# Interface mutations in a minibinder against a GNAT family N-acetyltransferase

The target was a GNAT family N-acetyltransferase from Roseobacteraceae.

Target sequence: MDKGSVFRSGRLTARPAGHGDAALYAALFGPDRGPPRQIADMQDWSRHAVAPWVLSHAGHPVGVGGFRIGFGEDGLELRFDFLPEVAGQGLAGEFVQAALDHAVSVLKADRIFAHVPTDTPVPARILHKAGFIADGGEDASAADTRLMRLTLRRPKARHPLPRAG

Starting binder sequence: MKEYTAEEVLKEVKNREEFLKVAENILPLVEERLKENPDDEILLFFKIYLKAIISLAKKHPEEFEEGFEYFKLFLIYITKYLNE

A model of the two together, with the target as the first chain:
């Protein structure tokens, strides 16, 4: 577990997704979308050692967040989703900063992007606070929601991490 | 029911419609093998998750397309397991 697959921020711990995380994925994404998302994350951990982590707070899984290697895009895509019962505690902002530190120090990322719903302001505000800006990328054609792309180029670690190994 | 090799899945499954055709042939094979081995947790996992992916492909095709390569690889894993 010294290869950057596990880390800790102040209140969060992070580990790769596994077979035992079905309940978390169902709670986050619903019964129809949870299992496919879990499969994708587990495959990315196995193939690339880069995928969204299962995030825990006070010993309990509370979210999924981390990076995907872009599909035809240069850089890493940041994603984060937290259970509603932990909303309003600053965990998403704490996670985003820790994830950026990891991306710079461990993954050596030069460009990070995210896709956020245009009708939901909280994810965009968190990312803007972290230095992401809209870059004029095309609207993604999500089935039910228009998405806006935000990009962070040449990110800097606020708390640089030692090299994993 | 038609059995597929991993090579056949790789070559034949190029889009959502072909995925559905192949996946709907593979699902009964998983279910049959599970009847023969009811305690096989891997087969149970394959059954549950393949059913969810088929449902996604039918109900939310744009989201399915975003994950197409993952779901194709999952089919390949299932075929390799069934052919062991």
């Amino acid at each position: 577990m010294d290869k950057g697959s596990v880390f800790r921020s102040g209140r969060l711990t992070a580990r790769p997704a596994g077979h035992g995380d079905a309940a978390l994925y169902a709670a986050l994404f619903g019964p129809d979308r949870g299992p496919p998302r879990q499969i994708a994350d587990m495959q990315d951990w196995s193939r690339h050692a880069v995928a969204p982590w299962v995030l825990s707070h006070a010993g309990h899984p509370v979210g999924v967040g981390g990076f995907r290697i872009g599909f035809g895009e240069d850089g890493l895509e940041l994603r984060f989703d937290f259970l509603p019962e932990v909303a309003g505690q600053g965990l998403a902002g704490e996670f985003v900063q820790a994830a950026l530190d990891h991306a710079v120090s461990v993954l050596k990322a030069d460009r990070i992007f995210a896709h956020v719903p245009t009708d939901t302001p909280v994810p965009a505000r968190i990312l803007h606070k972290a230095g992401f800006i809209a870059d004029g990328g095309e609207d993604a054609s999500a089935a039910d929601t228009r998405l806006m792309r935000l990009t962070l180029r040449r990110p800097k670690a606020r708390h640089p991490l030692p090299r994993a190994g | 029911m038609k059995e597929y090799t991993a090579e056949e899945v790789l070559k034949e499954v190029k889009n959502r419609e072909e995925f559905l055709k192949v996946a709907e042939n593979i699902l009964p094979l998983v279910e049959e093998r599970l009847k023969e081995n009811p305690d096989d947790e891997i087969l149970l996992f394959f059954k549950i998750y393949l059913k969810a992916i088929i449902s996604l492909a039918k109900k939310h095709p744009e989201e399915f397309e975003e994950g197409f390569e993952y779901f194709k690889l999952f089919l390949i894993y299932i075929t390799k397991y069934l052919n062991e």

All structures and changes in binding described here were predicted computationally, and none was measured in the laboratory.

## 1. L73G

In the starting design, L73 on binder helix 4 rested against target Q43 and R47. When L73G was introduced, predicted affinity for the target fell. The mutant could not be placed reliably on the target. Glycine removes the side chain and favors helices poorly, and either effect may have contributed.

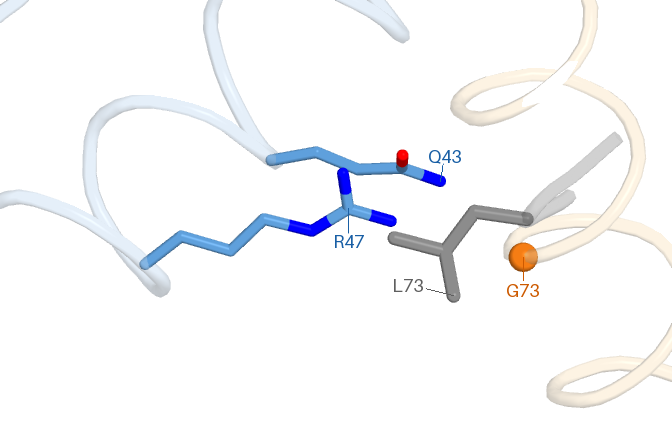
L73G beside target Q43 and R47, with the old side chain in gray, the new residue in orange and target residues in blue. Throughout, dashed lines are the polar contacts of just the one model drawn; a bond that most other predictions lack is treated as absent in the text.

## 2. A52F+Y70L

Binder A52, on helix 3, touched target P35. Binder Y70, on helix 4, lay against target A40, Q43, D44 and F71, with a backbone hydrogen bond to Q43 and a hydrogen bond to D44. A52F+Y70L was predicted to be strongly unfavorable. No dependable complex emerged, so crowding at position 52 could not be distinguished from loss of the tyrosine.

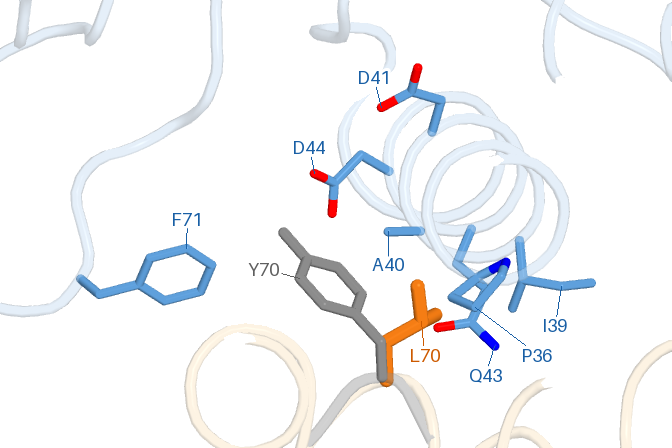
Y70L, superimposed on the earlier design's pose, near target A40, Q43, D44 and F71.

## 3. I53V

I53, on binder helix 3, contacted target P36. Predicted affinity after I53V was reduced. The binding geometry was uncertain, but valine, one carbon smaller, may have reached the target less well.

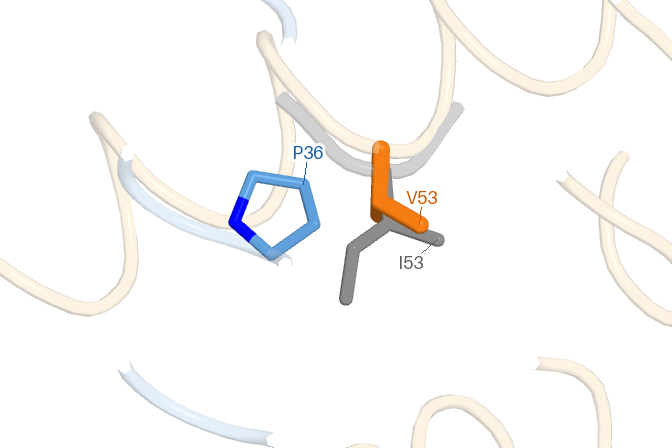
I53V beside target P36.

## 4. Y70T

This mutant altered only the binder tyrosine that covered target A40, Q43, D44 and F71. Y70T was predicted to make the design bind far worse. No trustworthy pose was found. Threonine retains a hydroxyl, but is probably too short to replace the ring's packing or reach D44.

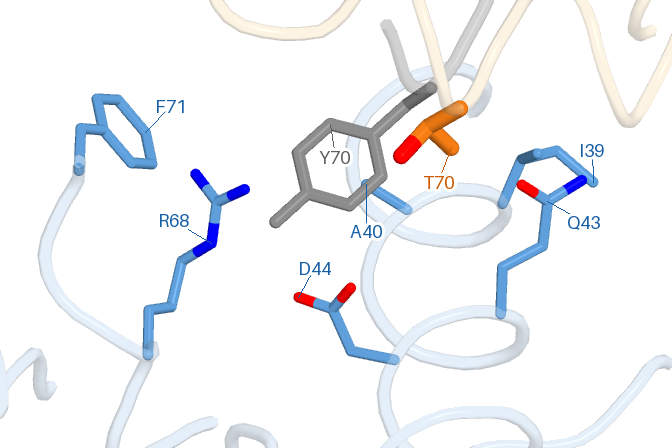
Y70T among target residues including A40, Q43, D44 and R68.

## 5. Y77E

Y77, farther along binder helix 4, leaned on target Q43. With Y77E in place, predicted affinity rose sharply, and this mutant replaced the starting sequence as the working design.

The glutamate only grazed Q43. Elsewhere, binder I42 gained contact with target H19 and binder I53 with target I39, while binder F45 parted from I39 and binder H60 from target R33. The interface may have settled differently without the bulky ring, although the contacts did not clearly explain so large a gain.

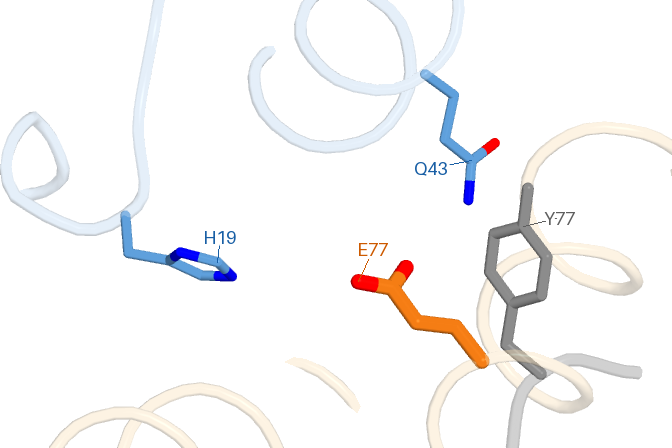
Y77E with target H19 and Q43.

## 6. F45V

In the working design, F45 on helix 3 lay against target H19. F45V was computed to be highly unfavorable for binding. The complex was poorly defined. In this sequence, the small valine apparently could not substitute for the broad aromatic surface.

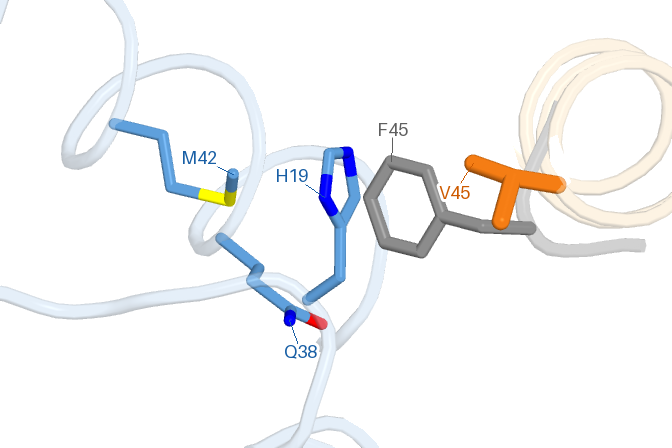
F45V near target H19, Q38 and M42.

## 7. I42M

Binder I42, about a turn earlier on helix 3, also contacted target H19. Modelled affinity after I42M was essentially unchanged, and the mutation was not retained. Methionine only brushed H19, suggesting that close packing here mattered little in this background.

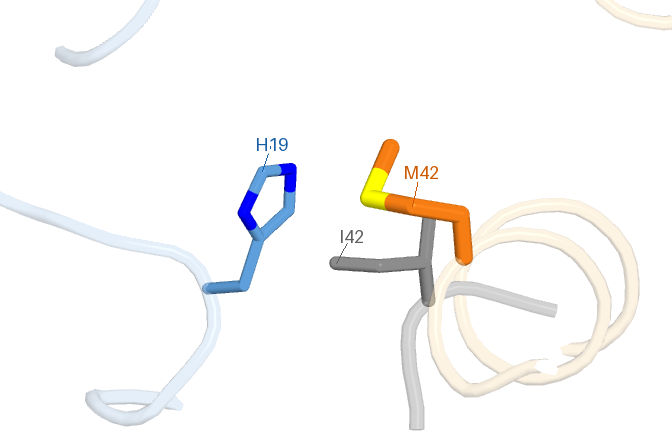
I42M beside target H19.

## 8. Y70F

Binder Y70 now touched target A40, Q43, D44 and R68, and its hydrogen bonds extended to R68. Y70F was predicted to make the design bind much more weakly. No reliable arrangement was obtained. Because phenylalanine lacks only the hydroxyl, the result implicated that group, probably through its bonds to D44 and R68.

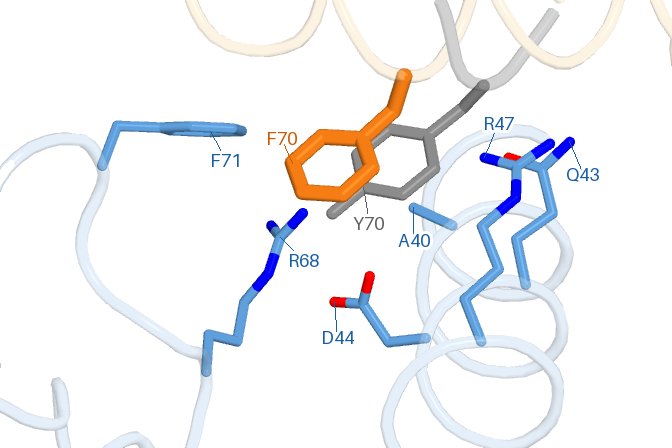
Y70F among target residues including Q43, D44 and R68.

## 9. F45V+Y49Q

On binder helix 3, F45 touched target H19, while Y49 contacted target A22, P35, Q38 and I39 and hydrogen-bonded to Q38. When F45V+Y49Q was introduced, predicted affinity rose, and both mutations joined Y77E in the working design.

V45 still met H19, and Q49 kept the Q38 hydrogen bond and the contacts with P35 and I39. Binder L73 regained target Q43, and binder I53 lost target P36. Since F45V alone had been damaging, Y49Q evidently reversed its effect, perhaps because the slimmer glutamine let the helix seat with valine against H19. Y49Q was not examined alone.

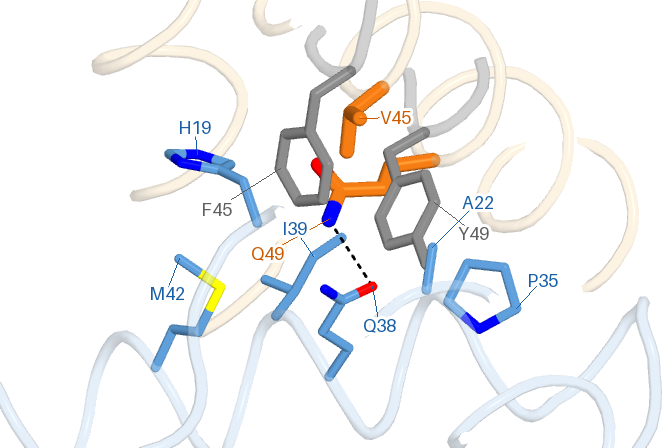
F45V+Y49Q with target residues including H19, P35, Q38 and I39.

## 10. A52L

The methyl group of binder A52 sat against target P35. The prediction for A52L was strongly unfavorable. The mutant had no well-defined placement, plausibly because leucine needed more room than this close approach allowed.

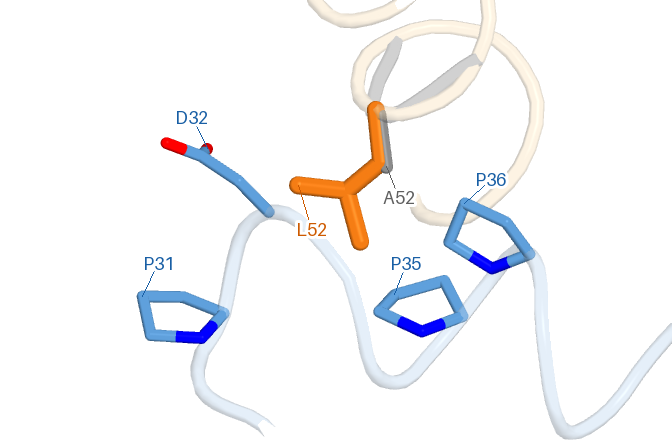
A52L, overlaid on the earlier design's pose, with target P31, D32, P35 and P36.

## 11. A52W

The same binder alanine, facing target P35, was next replaced by tryptophan. Expected affinity after A52W was greatly reduced. Again no convincing complex formed in the model. Similar losses with aliphatic and aromatic replacements pointed to size as the likely constraint.

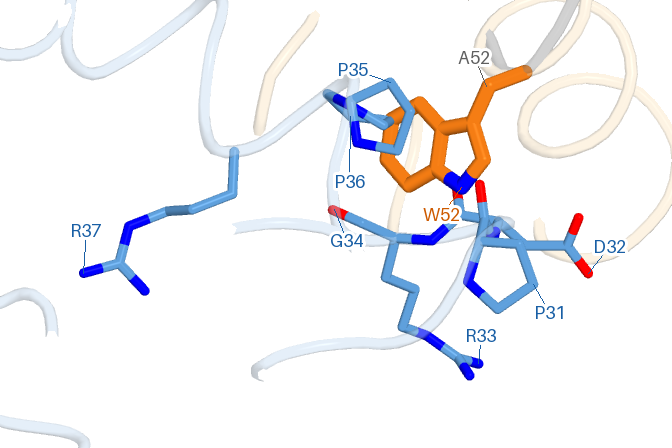
A52W, overlaid on the earlier design's pose, against target P31 through R37.

## 12. F46V+Y70K

F46, on binder helix 3, made marginal contact with target H19, while binder Y70 covered target A40, Q43 and D44 and bonded to Q43, D44 and R68. F46V+Y70K was predicted to make binding far weaker.

V46 had no persistent partner. K70 kept the packing and formed a salt bridge with D44, but brought its positive charge near R68. Among other shifts, binder Q49 lost its hydrogen bond to target Q38. Lysine seemed ill suited to a site bearing both charges, although this mutant did not separate the two mutations.

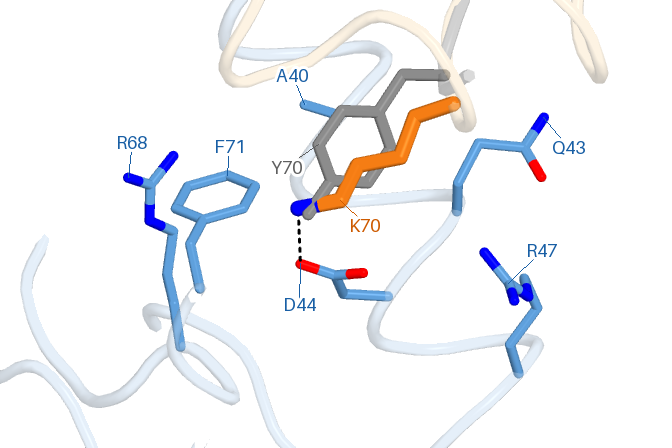
Y70K among target residues including Q43, D44, R47 and R68.

## 13. E66T

E66, on binder helix 4, skimmed S141 in a target loop. When E66T was introduced, predicted affinity held about level, and the working design kept its glutamate. Threonine made no lasting contact, consistent with a peripheral position.

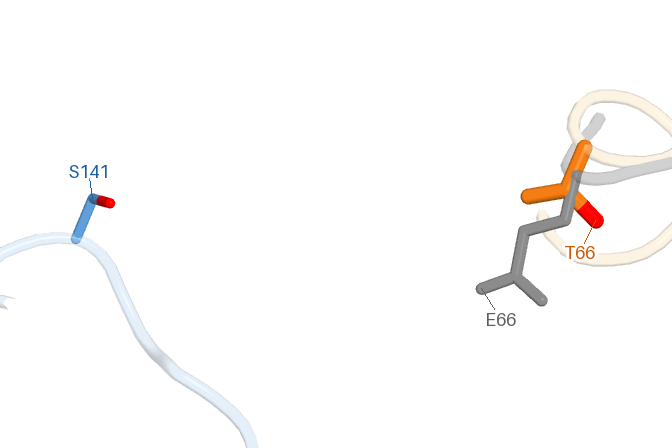
E66T near target S141.

## 14. S55K

S55, on binder helix 3, scarcely reached D32 in a target loop. S55K was predicted to be favorable and was carried into the working design. The lysine lay along D32 and formed a salt bridge with it. Its length and positive charge probably added an interaction while leaving the others intact.

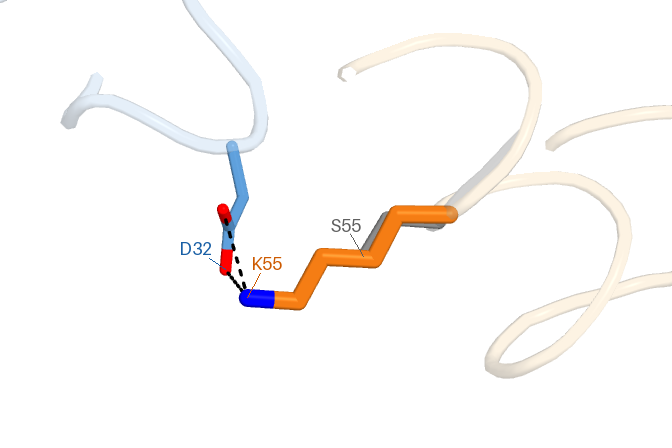
S55K beside target D32.

## 15. G67D+Y70K

G67, on binder helix 4, had no stable target contact, whereas binder Y70 linked target D44 and R68. Computed affinity after G67D+Y70K was reduced.

D67 touched target A40, and both it and binder E66 formed salt bridges with R68. K70 paired with D44 but lay close to R68, and binder Q49 lost its bond to target Q38. The new ion pairs apparently did not make up for the missing tyrosine.

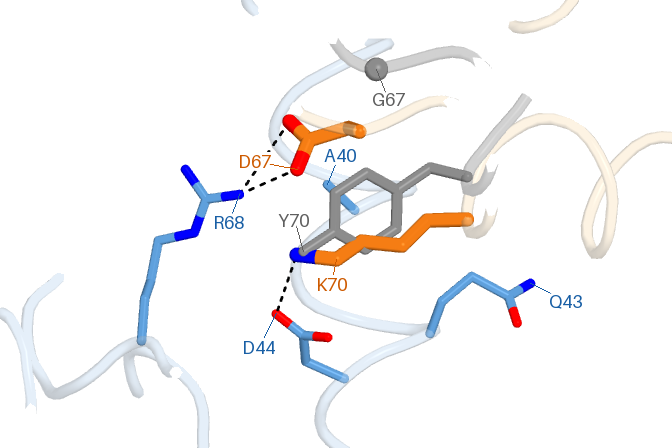
G67D+Y70K with target A40, Q43, D44 and R68.

## 16. Y70K

Here binder Y70, hydrogen-bonded to target Q43, D44 and R68, was mutated alone. Y70K was predicted to make the design bind far worse.

Lysine kept the packing and made a salt bridge with D44, but lost the tyrosine's hydrogen bonds. It made no close approach to R68, so repulsion seemed unnecessary to explain the loss. The milder decline of the preceding mutant suggested that G67D partly compensated for K70.

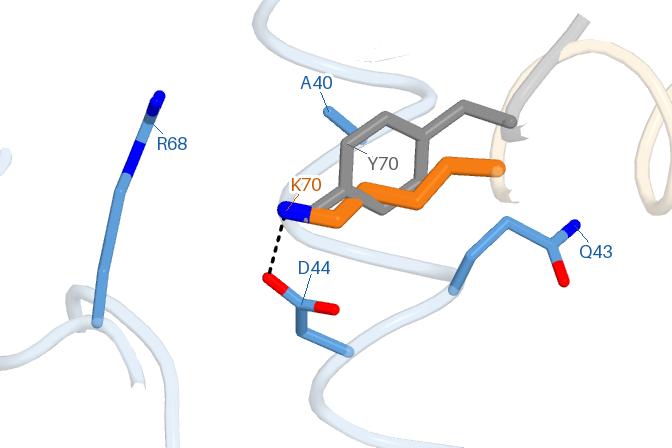
Y70K with target A40, Q43, D44 and R68.

## 17. Y70K+T79V

Binder T79, on helix 4, had no regular target partner, unlike Y70 at target D44 and R68. With Y70K+T79V in the binder, predicted affinity fell steeply. V79 remained unengaged, K70 paired with D44 near the like charge of R68, and binder Q49 lost its hold on target P35 and Q38. Y70K was probably sufficient to account for the decline.

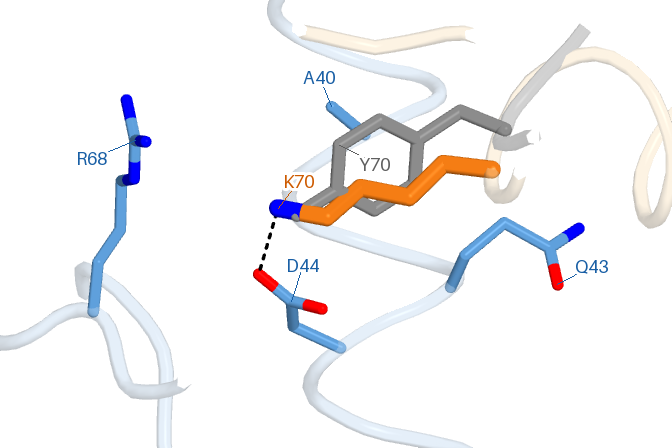
Y70K in the double mutant, with target A40, Q43, D44 and R68.

## 18. I42M

Binder I42 by now made only glancing contact with target H19. In this background, I42M was predicted to be strongly unfavorable. Methionine packed against H19, so the contacts did not explain the loss. The same mutation had been neutral before F45V, Y49Q and S55K were adopted, suggesting that its effect depended on the surrounding sequence.

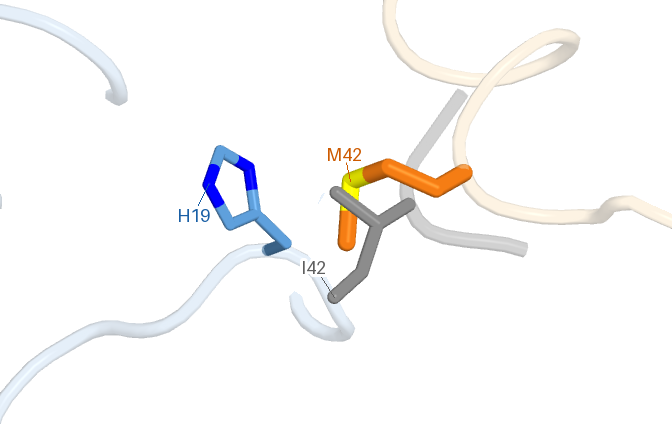
I42M next to target H19.

## The final design and the target's preferences

The best design was mutant 14, carrying F45V+Y49Q+S55K+Y77E. It was predicted to bind far better than the starting design, and its interface was modelled with confidence.

Final binder sequence: MKEYTAEEVLKEVKNREEFLKVAENILPLVEERLKENPDDEILLVFKIQLKAIIKLAKKHPEEFEEGFEYFKLFLIEITKYLNE

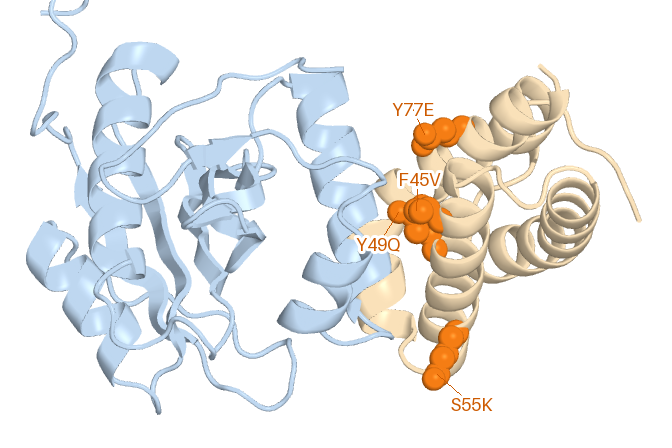
The final complex, with the target in pale blue, the binder in pale orange and side chains that differ from the start as orange spheres.

On binder helix 4, the predictions most consistently favored tyrosine at position 70, which packed against target A40, Q43 and D44 and could hydrogen-bond to both acidic D44 and basic R68. They also preferred leucine to glycine at 73, against target Q43 and R47, and glutamate to tyrosine at 77. Binder F71 and F74 covered target P36 and I39, and binder E63 paired with target R33, although these positions were never varied.

On binder helix 3, the predictions favored a small alanine at 52 against target P35, isoleucine over valine at 53, and lysine at 55 opposite target D32. The unvaried binder L56 added nonpolar contact with target P36. Valine at 45, beside target H19, was favored only together with glutamine at 49, which preserved the hydrogen bond to target Q38. The changes to avoid, according to the predictions, were bulk at binder position 52, methionine at 42 in the final background, and replacement of Y70, even by phenylalanine.